The starting design is a 64-residue, three-helix minibinder set against a cyclophilin-like domain-containing protein from Slackia isoflavoniconvertens. All structures and binding outcomes here are computed rather than measured.

Target sequence: MVVKCNGVEVVYALNDNAAAKGLVAQLPLELEVQPFSSNEITVYPPSKLDVSDSQLAGSGGRGVLAHYEPWGDVVFFHDDFEGNSSLFELGVAESGVGGIEGMRGTATLEAL

Starting binder: DEAEEELRRMYESLKQKFRELRNRDITQEDIRELFREIREFRELFEEQFGEDPDSLFSKLIRSI

Co-folded model of the target and the binder:
């Protein structure tokens, strides 16, 4: 999955679970990014993701792509984070991780 | 005091909005409105308690 936002490009390798497939099934998307906290950029896809076969993200670092089920957002982590019982891993960045923190406005999400 | 009561009302309003959004598909307009309210809450929170590491505010909001 390629994310493009204000001149930033991030390439993610997605997992093979129902949540990741459900996200891909909604692509292409144009979503407004919402910075949240000091370590994440968030977007809100319109349809819910199925986490029934997902793994928890656990604690990790920048470049993790996650889903916070209670809010329904997809999270682009750009610094260290603590896992929780509702945070599920969708994939990891293969390139462009250093640009995540600067993403603002509208992001395009596209299948490779 | 009055500021603390306003913070509690705004927190409860945010909780209600998240509950409503869990029951339907999300529009980008829904998210713009939600994050406008989150920013207003953050501004009052920082005015009342001083500038805070994102961890306290973020934990409070993520607990919704």
């Amino acid at each position: 999955m390629v994310v493009k936002c204000n001149g930033v490009e991030v390439v993610y390798a997605l997992n093979d679970n129902a949540a990741a497939k459900g996200l891909v099934a909604q692509l292409p998307l144009e979503l407004e990014v919402q910075p949240f906290s000091s370590n994440e950029i968030t977007v809100y896809p319109p349809s819910k993701l199925d986490v029934s076969d997902s793994q928890l993200a656990g604690s990790g670092g920048r470049g993790v792509l996650a889903h916070y089920e209670p809010w329904g957002d997809v999270v682009f982590f750009h610094d260290d984070f603590e896992g929780n019982s509702s945070l599920f891993e969708l994939g990891v960045a293969e390139s462009g991780v250093g640009g995540i923190e600067g993403m603002r406005g509208t992001a395009t999400l596209e299948a490779l | 005091d009055e500021a603390e009561e306003e913070l509690r009302r705004m927190y409860e309003s945010l909780k209600q909005k998240f509950r409503e959004l869990r029951n339907r598909d999300i529009t980008q307009e829904d998210i713009r409105e939600l994050f406008r309210e989150i920013r207003e809450f953050r501004e009052l929170f920082e005015e009342q308690f001083g500038e805070d590491p994102d961890s306290l505010f973020s934990k409070l909001i993520r607990s919704i």

The binder's first helix and the following loop lie along the target's Pro46, Lys48 and Glu69 to Trp71. Its second helix crosses strand residues Leu31, Glu32 and Gln34 and neighboring Tyr44 of the target. Its third covers the target's Phe36 and Trp71 and reaches acidic Glu40 and Asp73.

Each candidate makes one or two swaps in the incumbent, the best design so far, and is compared with it. Swapped residues always belong to the binder.

## Candidate 1: Gln16 and Phe18

The first helix gets alanine in place of Gln16, which has no lasting target contact, and leucine in place of Phe18, which rests on the target's Trp71. Predicted binding goes up, and both swaps carry forward.

Leu18 still meets Trp71, and now the binder's Ile38 does too. Its Ile26 gains packing against the target's Pro45 and Pro46, while its Ser58 loses a hydrogen bond. The smaller leucine may let neighbors settle closer, though neither swap is tested alone.

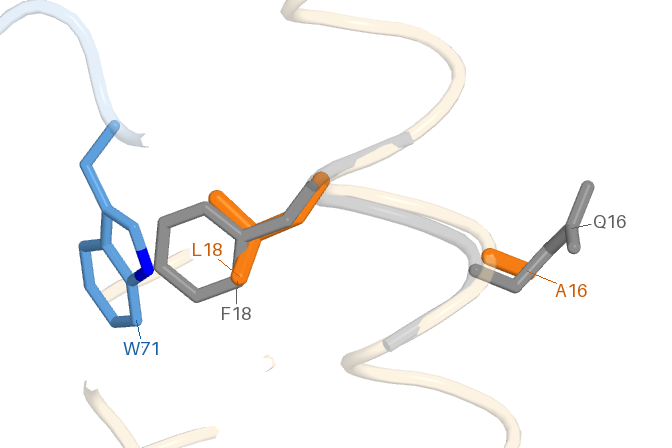
Leucine for Phe18 and alanine for Gln16 with the target's Trp71, showing old side chains in gray, new ones in orange and target residues in blue. Throughout, dashed lines are the polar contacts of just the one model drawn; the text follows the consensus of the predictions, so the two can differ.

## Candidate 2: Ile38

Alanine goes in place of Ile38, a second-helix residue touching the target's Trp71. In the model, this appears to compromise binding severely.

No reliable bound arrangement emerges. A lone methyl group probably leaves a gap beside the tryptophan ring.

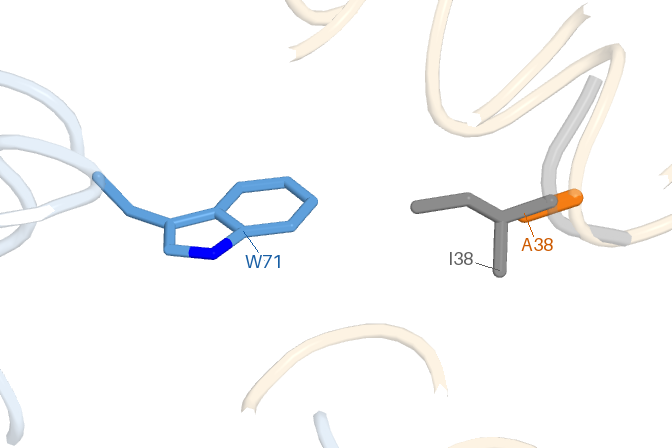
Alanine for Ile38, with the target's Trp71.

## Candidate 3: Glu4 and Ser55

This candidate has leucine in place of first-helix Glu4 and aspartate in place of loop residue Ser55, neither of which steadily touches the target. The pair boosts predicted affinity and joins the incumbent.

Asp55 hydrogen-bonds to the target's Ser37 and Ser38, while Leu4 makes no steady contact. The binder's Arg22 also shows its salt bridge to the target's Glu69 again. A carboxylate suits a loop offering hydroxyl and backbone donors, so Asp55 is the likelier contributor, although it is not isolated.

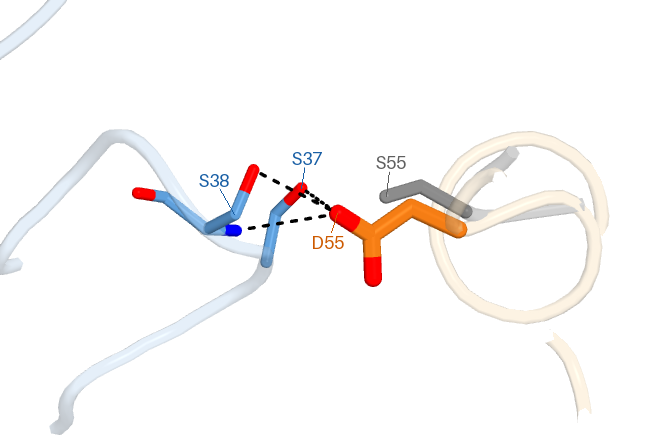
Aspartate for Ser55, with the target's Ser37 and Ser38.

## Candidate 4: Ile31 and Ile64

Methionine comes in place of second-helix Ile31, which lies against the target's Gln34 and Tyr44, and leucine in place of terminal Ile64, which grazes its Trp71. Predicted binding drops sharply.

Met31 keeps only Tyr44, and Leu64 remains marginal. The binder also loses Arg22's salt bridge and Ile26's proline packing. Flexible methionine may fit less snugly than branched isoleucine, but either swap could be responsible.

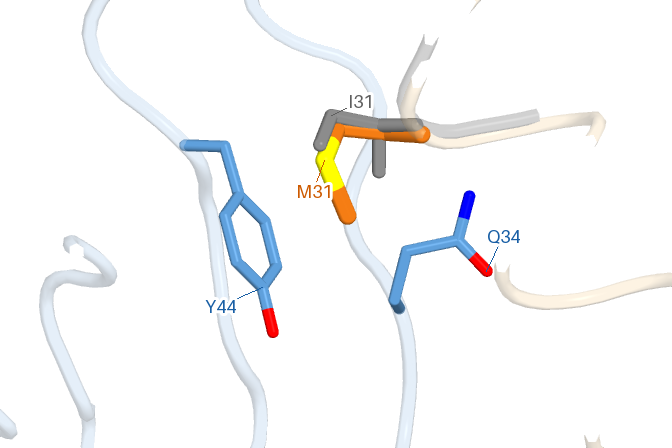
Methionine for Ile31, with the target's Gln34 and Tyr44.

## Candidate 5: Arg32

The second helix receives tyrosine in place of Arg32, which lies along the target's Glu32 and forms a salt bridge with it. By the calculation, binding appears to suffer badly.

The complex has no dependable pose. Tyrosine cannot supply a positive charge, so the missing ion pair is a plausible cause.

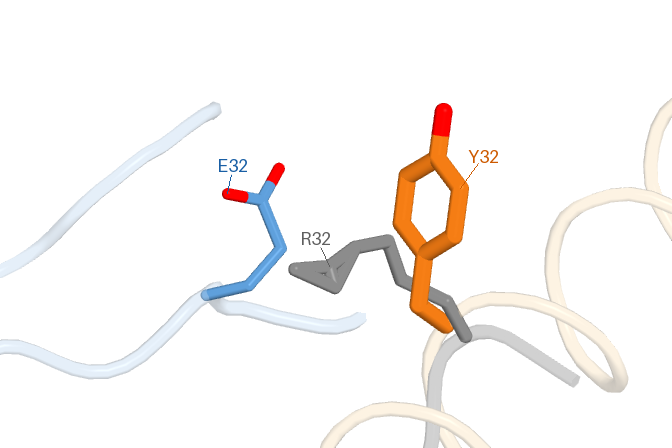
Tyrosine for Arg32, with the target's Glu32.

## Candidate 6: Asp25 and Ile26

The first loop takes asparagine in place of Asp25, which touches the target's Pro46, and arginine in place of Ile26, which covers its Tyr44, Pro45 and Pro46 and shares a backbone hydrogen bond with Pro46. These swaps greatly weaken predicted affinity.

The model cannot place the binder with confidence. Charged arginine seems a poor match for this patch of rings, though Asn25 may contribute.

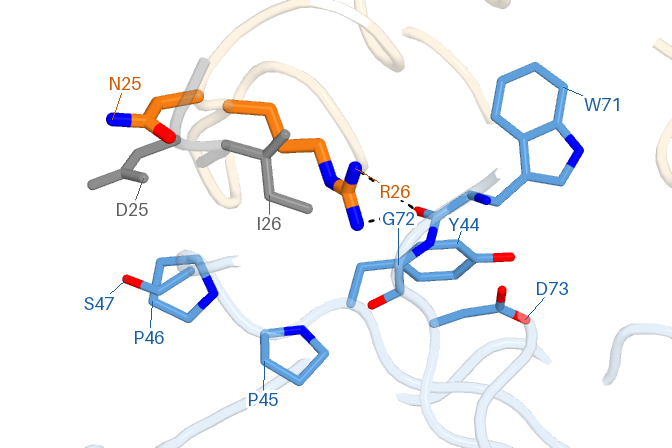
Arginine for Ile26 and asparagine for Asp25, with target residues including Tyr44, Pro45, Pro46 and Trp71.

## Candidate 7: Leu21 and Ile26

Lysine stands in place of first-helix Leu21, whose backbone hydrogen-bonds to the target's Lys48, and leucine in place of Ile26, on the tyrosine and proline patch. Computed binding falls steeply.

Lys21 only brushes the target's Tyr44 and Trp71, and Leu26 has no steady contact. The binder's Arg22, Arg24 and Asp25 also lose interactions, suggesting that one or both swaps displace this whole stretch.

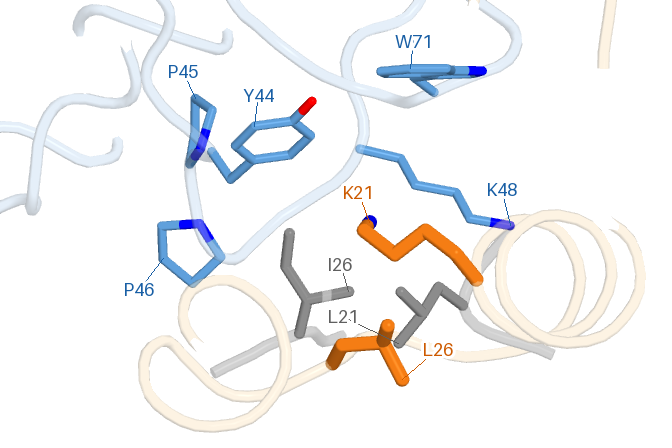
Leucine for Ile26 and lysine for Leu21, with the target's Tyr44, Pro45, Pro46, Lys48 and Trp71.

## Candidate 8: Arg22 and Ile31

Here lysine is in place of first-helix Arg22, which pairs with the target's Glu69 and leans on its Pro70, and methionine in place of Ile31, beside its Gln34 and Tyr44. Modelled binding appears heavily compromised.

No trustworthy pose is found. Methionine at 31 has now featured in two large losses, which casts suspicion on it without clearing lysine.

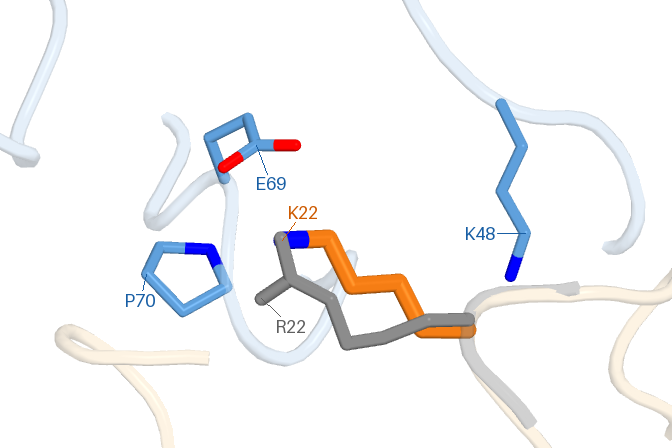
Lysine for Arg22, laid onto the incumbent's pose, with the target's Lys48, Glu69 and Pro70.

## Candidate 9: Arg22 and Ser58

Lysine in place of Arg22, the partner of the target's Glu69 and Pro70, now comes with asparagine in place of third-helix Ser58, which touches its Phe36 and Ser37. The combination lowers predicted affinity.

Lys22 keeps Pro70 but not the salt bridge, despite its charge. Asn58 keeps only Phe36, and the binder's Asp55 lets go of Ser37. Either local loss could explain the decline.

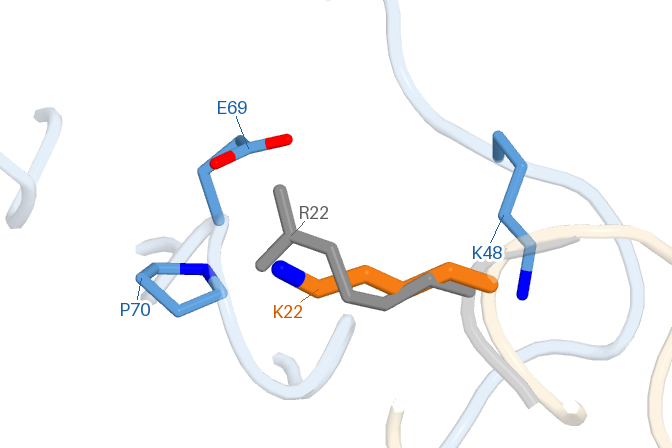
Lysine for Arg22, with the target's Lys48, Glu69 and Pro70.

## Candidate 10: Arg22 and Ile64

Histidine appears twice: in place of Arg22, at the target's Glu69 and Pro70, and in place of Ile64, at the fringe of its Trp71. Predicted binding goes down a long way.

His22 hydrogen-bonds to Glu69, rests on Pro70 and reaches the target's Lys48 through its backbone. His64 skims the target's Tyr68 and Pro70, while binder residues 24 to 26 shed contacts. These changes do not reveal which histidine is costly.

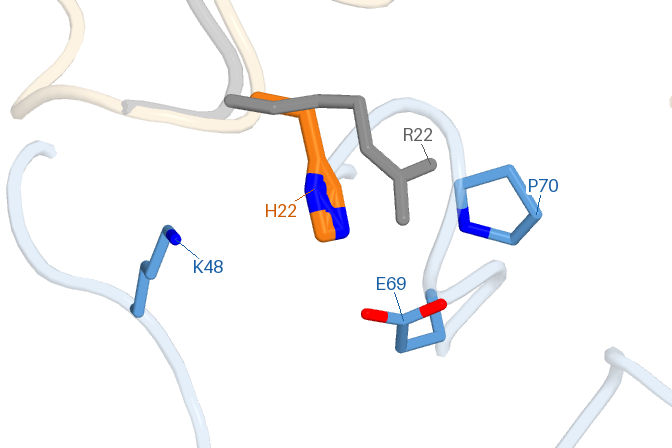
Histidine for Arg22, with the target's Lys48, Glu69 and Pro70.

## Candidate 11: Leu21

Glutamate sits in place of Leu21, whose backbone bonds to the target's Lys48. In the predictions, this appears to damage binding severely.

Glu21 makes no steady contact. The binder's Arg24 also loses Lys48, its Ile26 loses the target's Pro45, and its Phe35 loses the target's Phe36. Leucine's hydrophobic side chain may hold the helix end and loop in position, which would explain why a backbone contact depends on it.

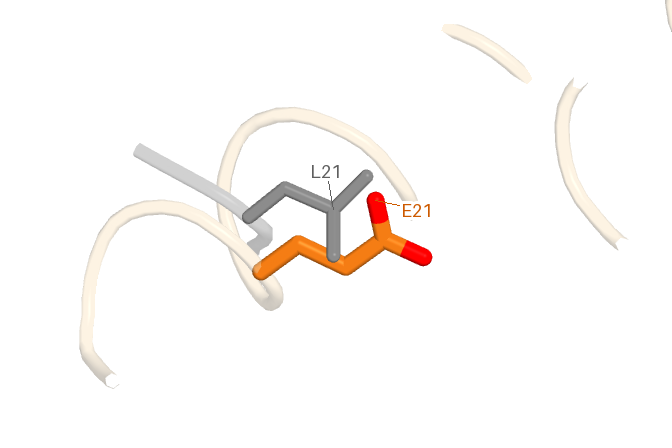
Glutamate for Leu21, with no target residue near enough to draw.

## Candidate 12: Leu21 and Ile38

Tyrosine in place of Leu21, the backbone partner of the target's Lys48, accompanies alanine in place of Ile38, next to its Trp71. Together they cut expected affinity drastically.

The binder finds no convincing placement. Ala38 did that alone, so this says little about tyrosine except that it offers no rescue.

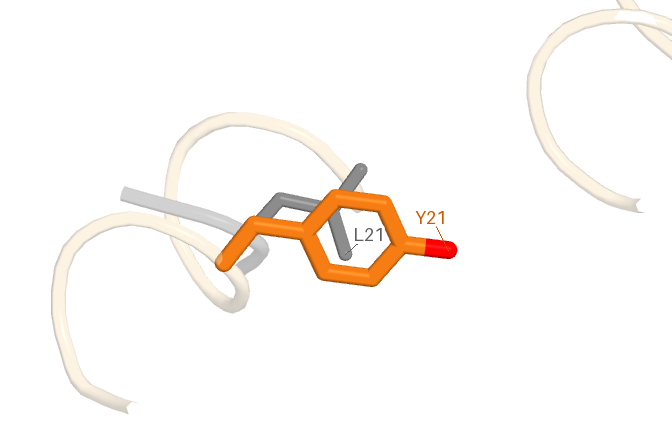
Tyrosine for Leu21, with no target residue near enough to draw.

## Candidate 13: Arg62

The third helix gets leucine in place of Arg62. This arginine lies against the target's Phe36, Tyr68 and Trp71, forms salt bridges with its Glu40 and Asp73, and makes a backbone hydrogen bond to Tyr68. Predicted binding plunges.

No reliable pose remains. Arginine can run along aromatic rings and deliver a charge to the acids beyond, whereas leucine probably lacks both the reach and the polarity needed.

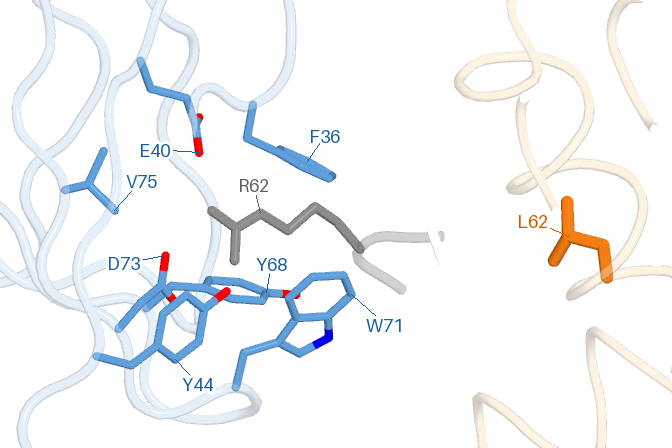
Leucine for Arg62, laid onto the incumbent's pose, with target residues including Phe36, Glu40, Tyr68, Trp71 and Asp73.

## Candidate 14: Phe35 and Ile38

The second helix takes methionine in place of Phe35, which covers the target's Gln34, Phe36 and Tyr44, and arginine in place of Ile38, beside its Trp71. Computed binding appears much weaker.

The model settles on no clear complex. Losing a ring and adding a charge could each disrupt this largely nonpolar patch.

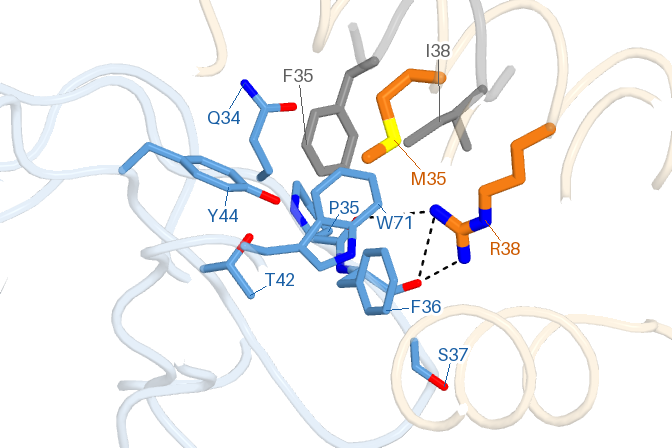
Methionine for Phe35 and arginine for Ile38, with target residues including Gln34, Phe36, Tyr44 and Trp71.

## Candidate 15: Ser58 and Ile61

The third helix has histidine in place of Ser58, by the target's Phe36 and Ser37, and phenylalanine in place of Ile61, against its Phe36 and Trp71. The pair sharply reduces predicted affinity.

His58 keeps only Ser37. Phe61 retains its packing and adds backbone hydrogen bonds to the target's Tyr68 and Trp71, but the binder's distant Leu21, Arg24 and Asp25 lose their contacts. The added bulk may tilt the binder.

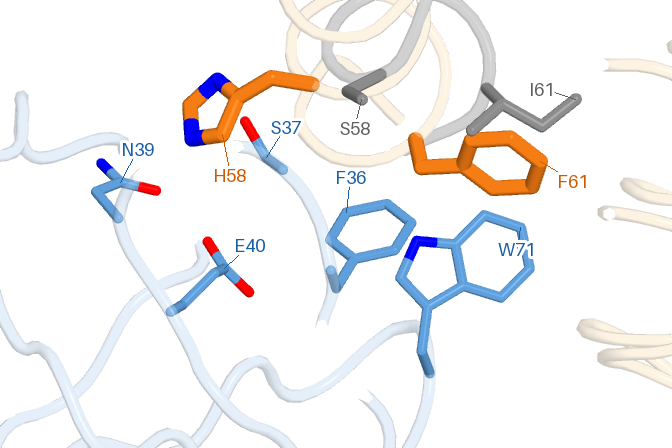
Histidine for Ser58 and phenylalanine for Ile61, with target residues including Phe36, Ser37 and Trp71.

## Candidate 16: Arg22

Histidine in place of Arg22, which contacts the target's Glu69 and Pro70, is now the only swap. Predicted binding rises, and this becomes the incumbent.

His22 trades the salt bridge for a hydrogen bond to Glu69 and nestles against both residues, although the binder's Asp25 and Asp55 lose some packing. A compact polar ring may fit better than a long charged chain. Candidate 10's loss therefore points to His64 or to the pairing.

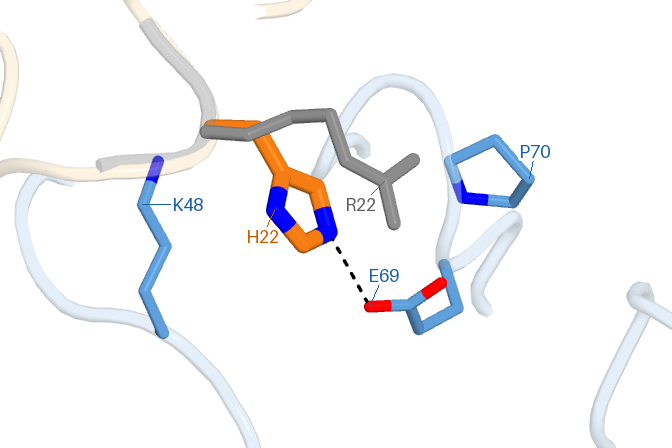
Histidine for Arg22, with the target's Lys48, Glu69 and Pro70.

## Candidate 17: Ser58

Arginine goes in place of Ser58, against the target's Phe36 and Ser37. In the model, binding appears to deteriorate greatly.

Arg58 keeps both contacts, and it and the binder's Asp54 gain hydrogen bonds to Ser37. However, Asp55 loses its own bond there, and Ile26 slips off the target's prolines. Every larger residue tried at 58 accompanies a loss, suggesting limited room.

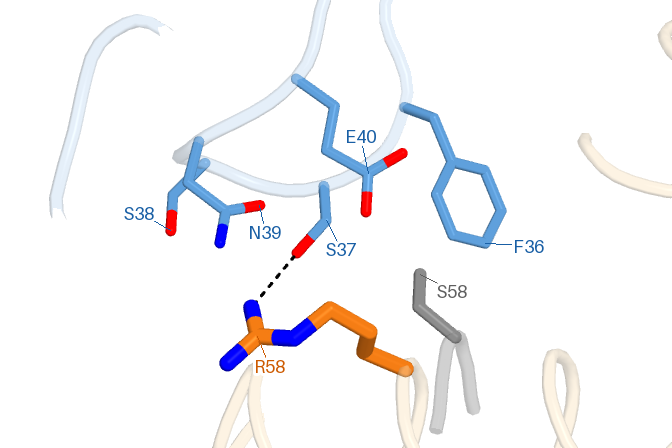
Arginine for Ser58, with target residues including Phe36, Ser37 and Ser38.

## What the target wants

The best design is candidate 16, carrying Leu4, Ala16, Leu18, His22 and Asp55. Its modelled interface is confident, and its predicted binding is far better than the starting design's.

Final binder: DEALEELRRMYESLKAKLRELHNRDITQEDIRELFREIREFRELFEEQFGEDPDDLFSKLIRSI

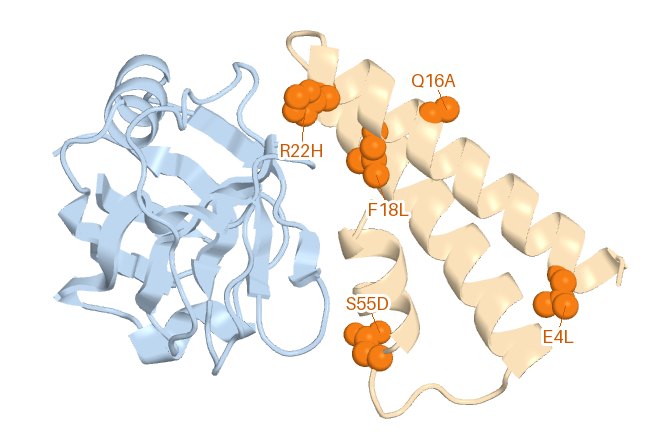
The final complex, with the target pale blue, the binder pale orange and side chains that differ from the start as orange spheres.

The predictions favor close-fitting hydrophobic side chains over the target's rings. Binder residues Leu18, Ile38 and Ile61 gather around Trp71, while Ile26, Ile31 and Phe35 cover Tyr44 and its neighbors. Leucine at 21 seems to support the backbone bonds to the target's Lys48.

They also favor specific polar partners: the binder's Arg62 for the target's Glu40 and Asp73, Arg32 for Glu32, His22 for Glu69, and Asp55 for Ser37. Binder position 58 does best as a small serine.

The changes to avoid are shrinking Ile38, removing the charge at 32 or 62, charging Leu21 and enlarging Ser58. Replacements at binder positions 26, 31, 35, 61 and 64 also fare poorly, though only in pairs. Above all, the predictions favor keeping the whole interface seated, since a new hydrogen bond in one place can come with lost contacts across the binder.